Side-chain edits to a nanobody designed against dynein light chain

Target, dynein light chain from Heterotrichida: MSGVKLLVVDMEEQVQQYAIQSVTNAFESNRSERDIAANIKRDFDQKYDKVWNVVVGRDFGSHVVYQTKQYIFLSYNENTYILIWKSN

Starting binder, a 122-residue nanobody: QVQLVESGGGSVQPGGSLRLSCVVSGYTVSSLSHGWFRQVPGKGLEWVSGITYGGGRKYYADSVKGRFTISQDNAKNTVYLQMNSLKPEDTAMYYCAAFRIGITPPSSRIYWGKGTQVTVSS

Structure prediction before any mutation:
Amino acid sequence: MSGVKLLVVDMEEQVQQYAIQSVTNAFESNRSERDIAANIKRDFDQKYDKVWNVVVGRDFGSHVVYQTKQYIFLSYNENTYILIWKSN
Amino acid sequence: QVQLVESGGGSVQPGGSLRLSCVVSGYTVSSLSHGWFRQVPGKGLEWVSGITYGGGRKYYADSVKGRFTISQDNAKNTVYLQMNSLKPEDTAMYYCAAFRIGITPPSSRIYWGKGTQVTVSS
């Protein structure tokens, strides 16, 4: 089934479950990391409004300011990482 | 070993009802959150419903709100999805998933069942 793992979560459970759907679908469409990030961002911006940010990559550091309960860090197949957060 | 086994799928006419079961083992059903997802071949995964650990809060996708009810029975270690007023668009493979919300231990994991087929056709 899905290769998604939740790594760091500050997010309501309904939104977490939506993230699982969105990440899974983006990776199954055989898109580049840029296209994967764009699709996930589009999903979140449409579903939850306001500006969401998405980073997809194999190895990166991050330091971001985010709205409480609007941050999730995931992996796909243990080798690709996805950071999703909402800026003010 | 954590295991989830779905059952209760089948064929039904539009307007009919089905009850899906997800029997879990290797943990107490109330200790994790659960969700139902569905997938049509050639289409993406769709989140359908969720229930938080302890059976507290229940959530539904807009497409099923008012027609589907998620619940759990702690004595039977089982999560249910009652599906009423079924439509052809509900035809899909239905998967049960369990979520461990782990912030400090980064080993949060999603456990999946094998799925049960629901077919709604006239």

The site comprises a target helix, presenting residues from Glu13 to Asn25, and the neighboring N-terminal segment and strand. The binder's CDR1 and CDR2 loops meet the Glu13 end of the helix, its framework lies further along, and CDR3 reaches both helix and strand. Numbering is sequential along each chain and follows no antibody scheme. Every structure and binding outcome here comes from prediction, not measurement.

The first mutant changes binder serine 33 to tyrosine in CDR1 and threonine 52 to serine in CDR2. Ser33 hydrogen-bonds to target Glu13, and Thr52 rests against the same residue. This double mutant is predicted to bind less tightly than the parent, meaning the best design so far. Tyr33 keeps the hydrogen bond and adds packing against Glu13, while Ser52 only grazes it. This comparison cannot apportion the loss, and neither edit is kept.

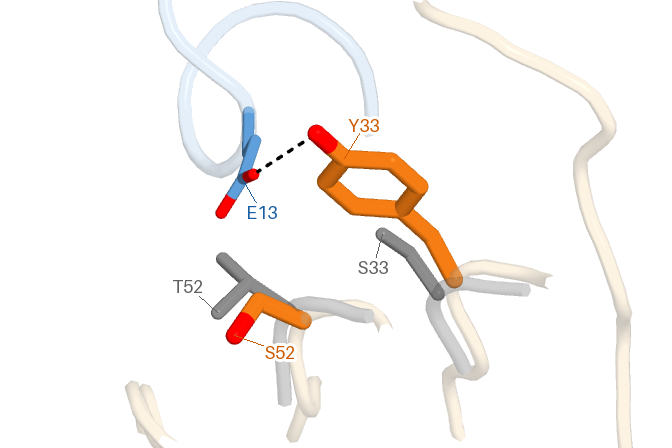
Serine 33 to tyrosine and threonine 52 to serine beside target Glu13, with old side chains gray, new ones orange and target residues blue. Each close-up shows one of several predicted models, with close polar atoms joined by dashes; only those that persist from model to model count as bonds in the text.

In CDR3, isoleucine 110 to valine shortens a side chain that sits against target Val4, Leu6 and Ile20. The prediction amounts to a large setback, and Ile110 stays. The mutant cannot be placed reliably on the target. Valine is just one carbon smaller, which suggests that this hydrophobic patch needs to be filled closely.

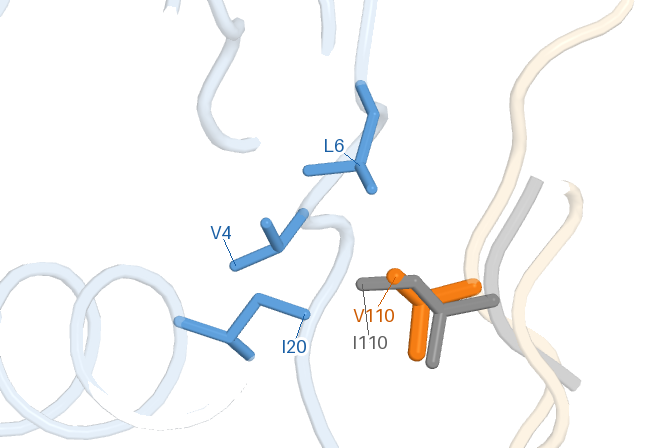
Isoleucine 110 to valine, with target Val4, Leu6 and Ile20.

Glycine 35 to tyrosine puts a ring at a CDR1 position that only brushes target Gln17. Predicted binding is severely impaired, and the edit is dropped. No dependable model of the complex emerges. The glycine may matter for the space it leaves, letting the helix approach the binder.

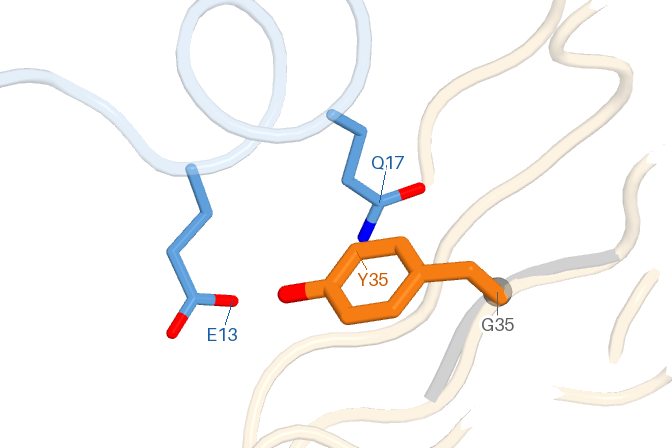
Glycine 35 to tyrosine, laid onto the parent's pose, with target Glu13 and Gln17.

Tyrosine 59 to isoleucine replaces a CDR2 ring that lies against target Gln14. Taken alone, this edit is expected to weaken binding, so the parent stands. Ile59 still contacts Gln14, but a branched side chain probably supports the flat glutamine amide less well than an aromatic face does.

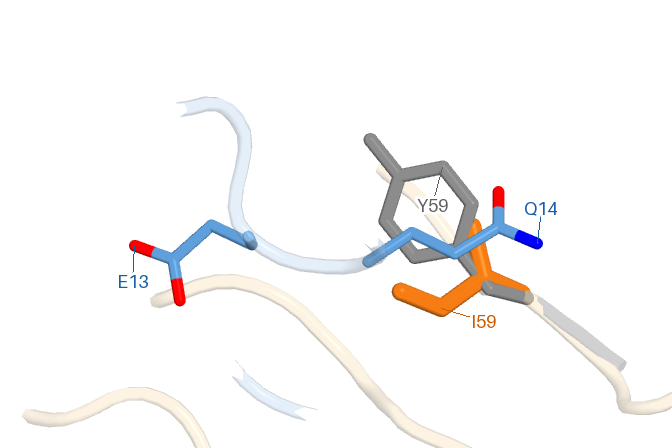
Tyrosine 59 to isoleucine, with target Glu13 and Gln14.

The next mutant pairs glycine 35 to glutamine with isoleucine 51 to proline in CDR2. The original residues make marginal contact with target Gln17 and Glu13, respectively. In sum, the pair is a large computed setback and is discarded. Its binding geometry is uncertain. Glutamine could crowd the helix, and proline, which lacks a backbone NH, could disturb the binder's fold.

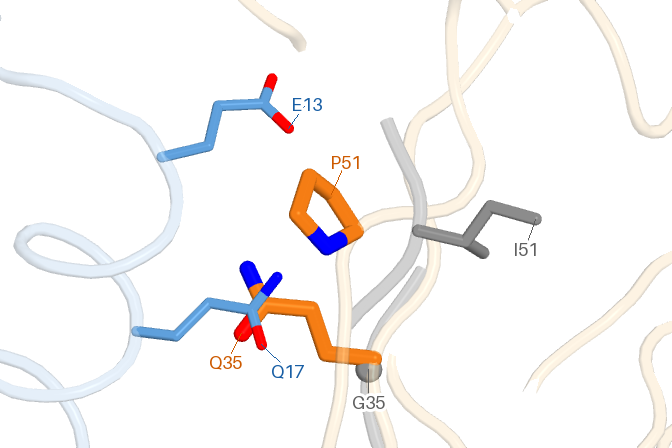
Glycine 35 to glutamine and isoleucine 51 to proline, laid onto the parent's pose, with target Glu13 and Gln17.

Serine 108 to asparagine and arginine 109 to leucine alter adjacent CDR3 residues. Ser108 leans on target Leu6, while Arg109 scarcely reaches target Lys5. Modelled binding is greatly impaired, and both edits are set aside. With no trustworthy pose, the contacts cannot explain the loss or assign it to either edit.

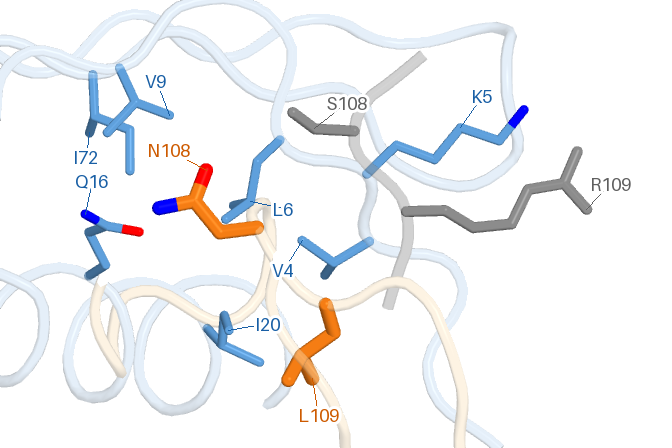
Serine 108 to asparagine and arginine 109 to leucine, laid onto the parent's pose, with target residues including Lys5, Leu6 and Val9.

Tyrosine 59 to asparagine offers target Gln14 a small polar amide in place of the binder's ring. This mutant is predicted to bind less tightly than the parent, and Tyr59 remains. Asn59 also maintains contact with Gln14. Since both a hydrophobic and a polar replacement fall short, the ring's size and shape seem to be what counts.

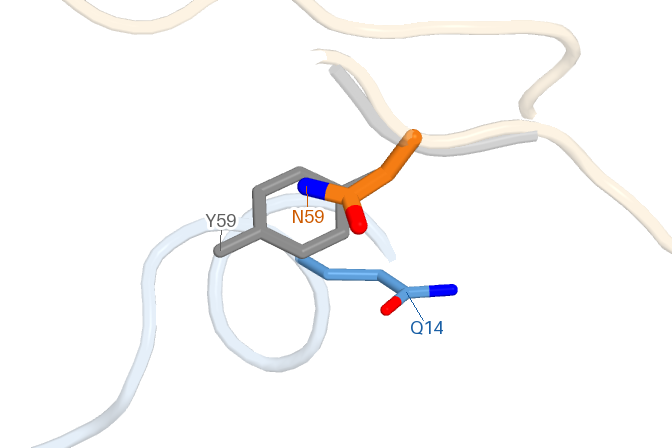
Tyrosine 59 to asparagine, with target Gln14.

Serine 33 to threonine adds a methyl group to the CDR1 residue that hydrogen-bonds to target Glu13. The predicted result is a major setback, so Ser33 is retained. No reliable pose is found. Because the much larger tyrosine could still be placed in the first mutant, size alone is an unlikely cause, and branching next to the backbone may be the difficulty.

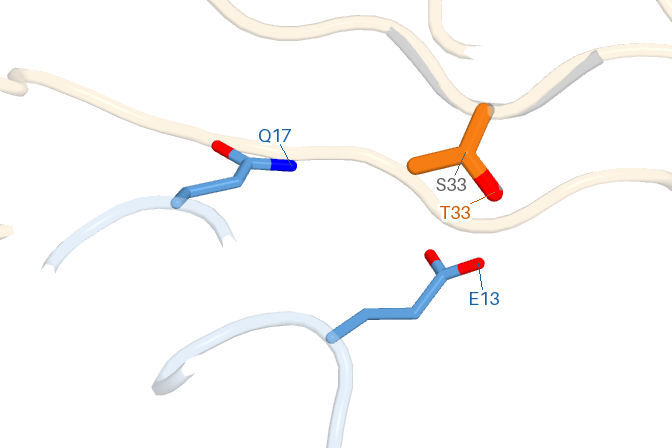
Serine 33 to threonine, laid onto the parent's pose, with target Glu13 and Gln17.

Threonine 52 to serine now appears by itself, removing a methyl group from the CDR2 residue that rests on target Glu13. Taken alone, it is expected to tighten binding, and this mutant becomes the parent. Ser52 hardly touches Glu13, so added contact does not explain the gain; the smaller residue may ease crowding near the carboxylate. The result also points to Tyr33 as the liability in the first mutant.

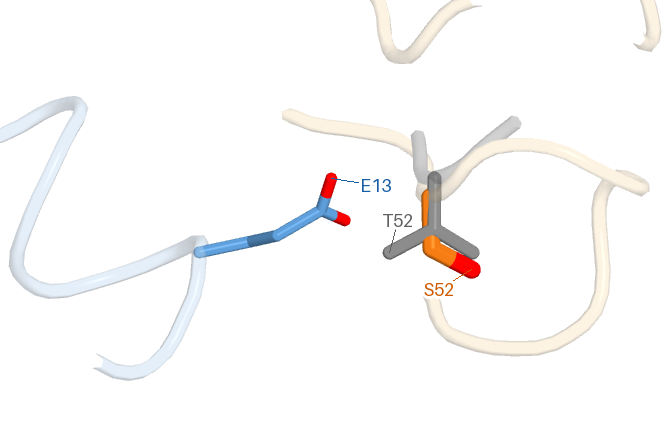
Threonine 52 to serine, with target Glu13.

Glycine 35 to tyrosine is repeated on the Ser52 parent, where Gly35 still just skims target Gln17. The computed outcome is again a large setback, and glycine stays. The complex cannot be modelled with confidence, as with every mutant bearing a side chain here, which is consistent with a lack of room.

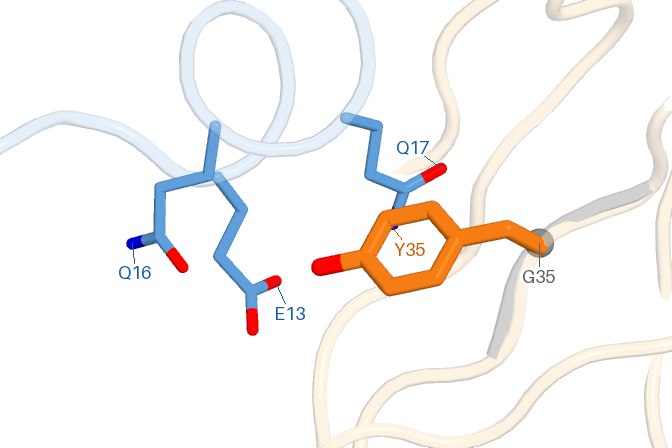
Glycine 35 to tyrosine, laid onto the parent's pose, with target Glu13, Gln16 and Gln17.

Isoleucine 51 to asparagine and tyrosine 59 to leucine come together in CDR2, where Ile51 grazes target Glu13 and Tyr59 covers target Gln14. Predicted binding is sharply impaired, and neither edit is kept. Asn51 remains marginal, while Leu59 touches both Glu13 and Gln14. Elsewhere, target Gln17 loses its backbone hydrogen bond with binder His34 and its packing with Phe37, and binder Arg109 comes close to the likewise positive target Lys5. These scattered changes suggest a shifted interface, to which either edit could contribute.

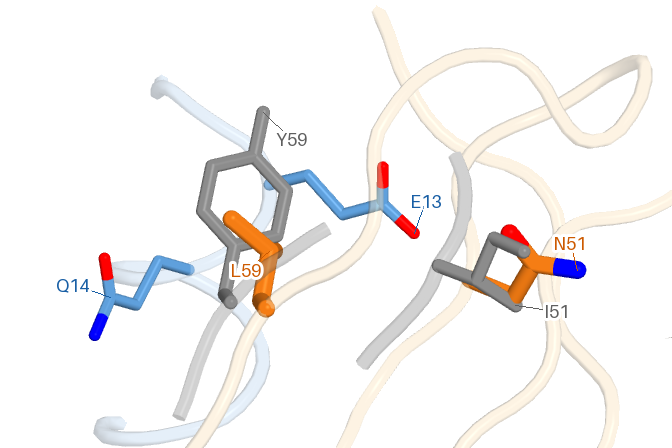
Isoleucine 51 to asparagine and tyrosine 59 to leucine, with target Glu13 and Gln14.

Histidine 34 to lysine alters the CDR1 residue that makes that backbone hydrogen bond to target Gln17. This mutant is predicted to bind about as tightly as the parent, which is retained. Lys34 preserves the bond, plausibly because a backbone contact depends little on the side chain. Binder Phe99 gains contact with target Leu6 as binder Phe37 loses contact with Gln17, and the two changes may cancel.

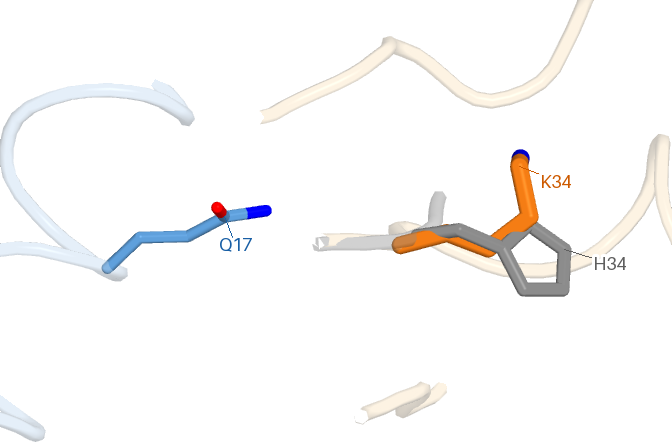
Histidine 34 to lysine, with target Gln17.

Another mutant combines serine 52 to aspartate with phenylalanine 99 to aspartate. Ser52 lies at the fringe of target Glu13, and Phe99 in CDR3 presses against target Gln17 and Ile20. Overall, the prediction is a severe setback, and the pair is rejected. There is no credible pose to inspect. Asp52 could repel Glu13, and Asp99 would put a charge against hydrophobic Ile20, but the effects are not separated.

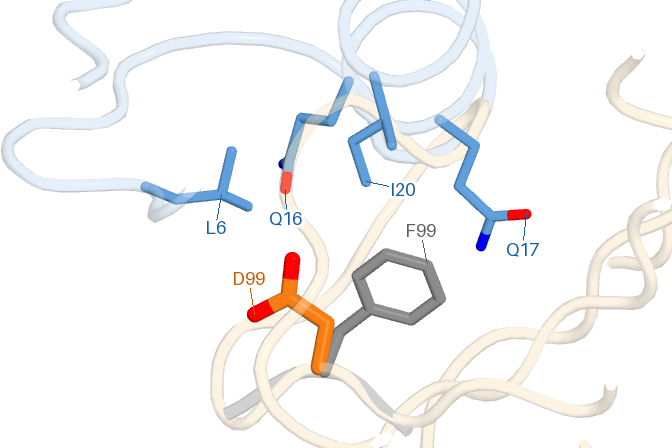
Phenylalanine 99 to aspartate, laid onto the parent's pose, with target Leu6, Gln16, Gln17 and Ile20.

Glycine 50 to serine adds a small side chain at a CDR2 position in faint contact with target Gln17. Computed binding is strongly impaired, so Gly50 stays. The mutant has no well-defined placement. Even serine may be too large here, or the binder's backbone may need the flexibility of glycine.

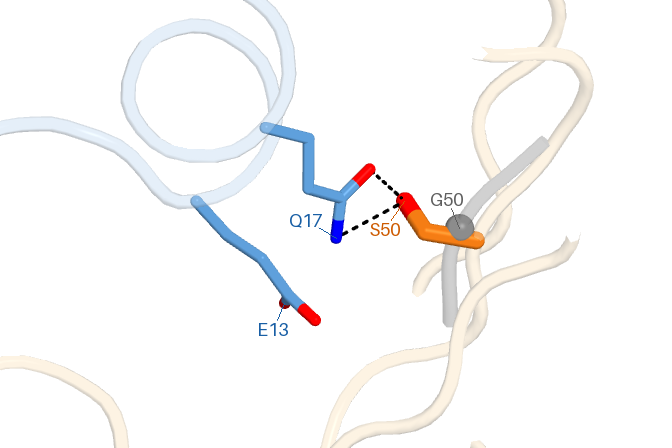
Glycine 50 to serine, with target Glu13 and Gln17.

Tyrosine 53 to arginine replaces a CDR2 residue that only just reaches target Glu13. By itself, the edit is predicted to give tighter binding, and it joins Ser52 in the parent. Arg53 makes a backbone hydrogen bond to Glu13. Its positive charge may also suit the acidic target pair Glu12 and Glu13, although no salt bridge from Arg53 is seen.

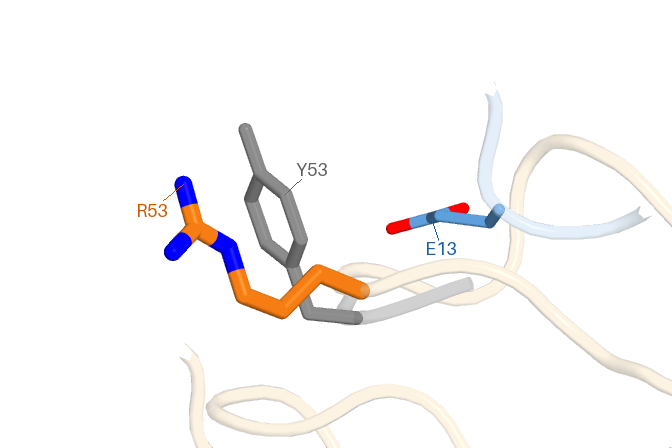
Tyrosine 53 to arginine, with target Glu13.

Histidine 34 to asparagine and serine 108 to valine alter CDR1 and CDR3 together. His34 has its backbone bond to target Gln17, and Ser108 rests on target Leu6. In summary, the pair is a predicted improvement, and both edits are carried forward. Asn34 keeps the Gln17 bond, while Val108 packs against target Leu6 and Val9 and forms a backbone-to-backbone hydrogen bond with Leu6. Binder Pro106 gains a similar bond with Val9 and contact with target Val8, as binder Ile101 leaves Val9. Valine favors extended backbones and may help CDR3 pair with the target strand, though its contribution is not isolated from that of Asn34.

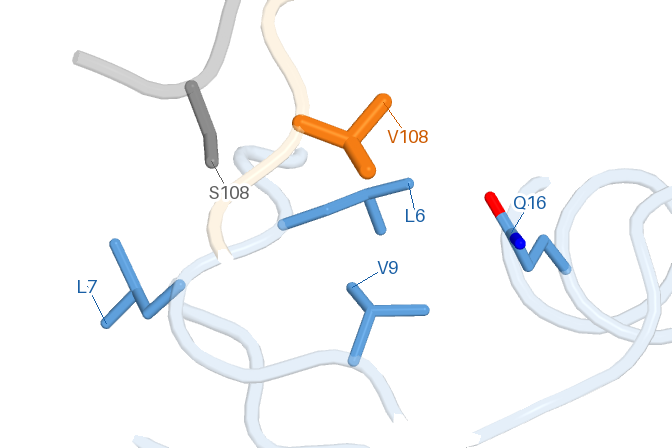
Serine 108 to valine, with target Leu6, Leu7, Val9 and Gln16.

The best design overall carries Asn34, Ser52, Arg53 and Val108. Its interface is modelled with confidence, and its predicted binding is far better than that of the starting nanobody.

Final binder: QVQLVESGGGSVQPGGSLRLSCVVSGYTVSSLSNGWFRQVPGKGLEWVSGISRGGGRKYYADSVKGRFTISQDNAKNTVYLQMNSLKPEDTAMYYCAAFRIGITPPSVRIYWGKGTQVTVSS

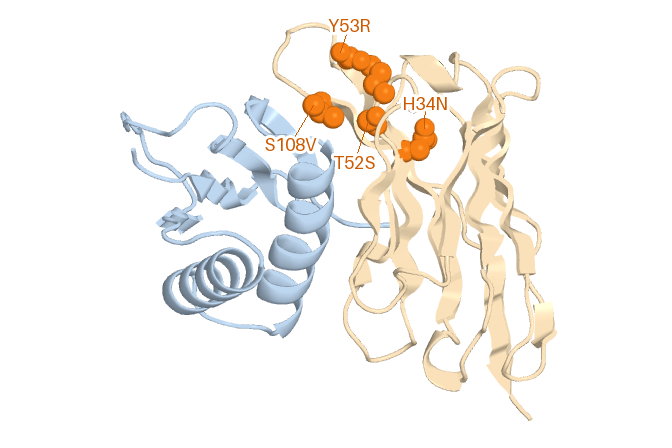
The whole final complex, with the target pale blue, the binder pale orange and side chains that differ from the start as orange spheres.

Against this target, the predictions favor hydrophobic cover for Leu6 and Ile20, supplied by binder Phe99 and Ile110, and a CDR3 that pairs with the target strand, as at Pro106 and Val108. Binder framework residues Phe37, Leu45, Trp47, Tyr95 and Trp112 provide large, mostly aromatic surfaces for the helix and N-terminus, although none is tested by an edit. Near the acidic end of the helix, the favored binder has serines at 33 and 52, arginine at 53 and a tyrosine ring at 59 against target Gln14; its Arg57 also forms a salt bridge with target Glu12 in the final model. Binder position 34 appears more tolerant, keeping its backbone bond with histidine, lysine or asparagine.

The predictions disfavor adding side chains at binder Gly35 and Gly50 beside target Gln17, shortening Ile110, branching position 33 or removing the ring at 59. Aspartates at 52 and 99, proline or asparagine at 51, and Asn108 with Leu109 also appear best avoided, though that evidence comes only from double mutants.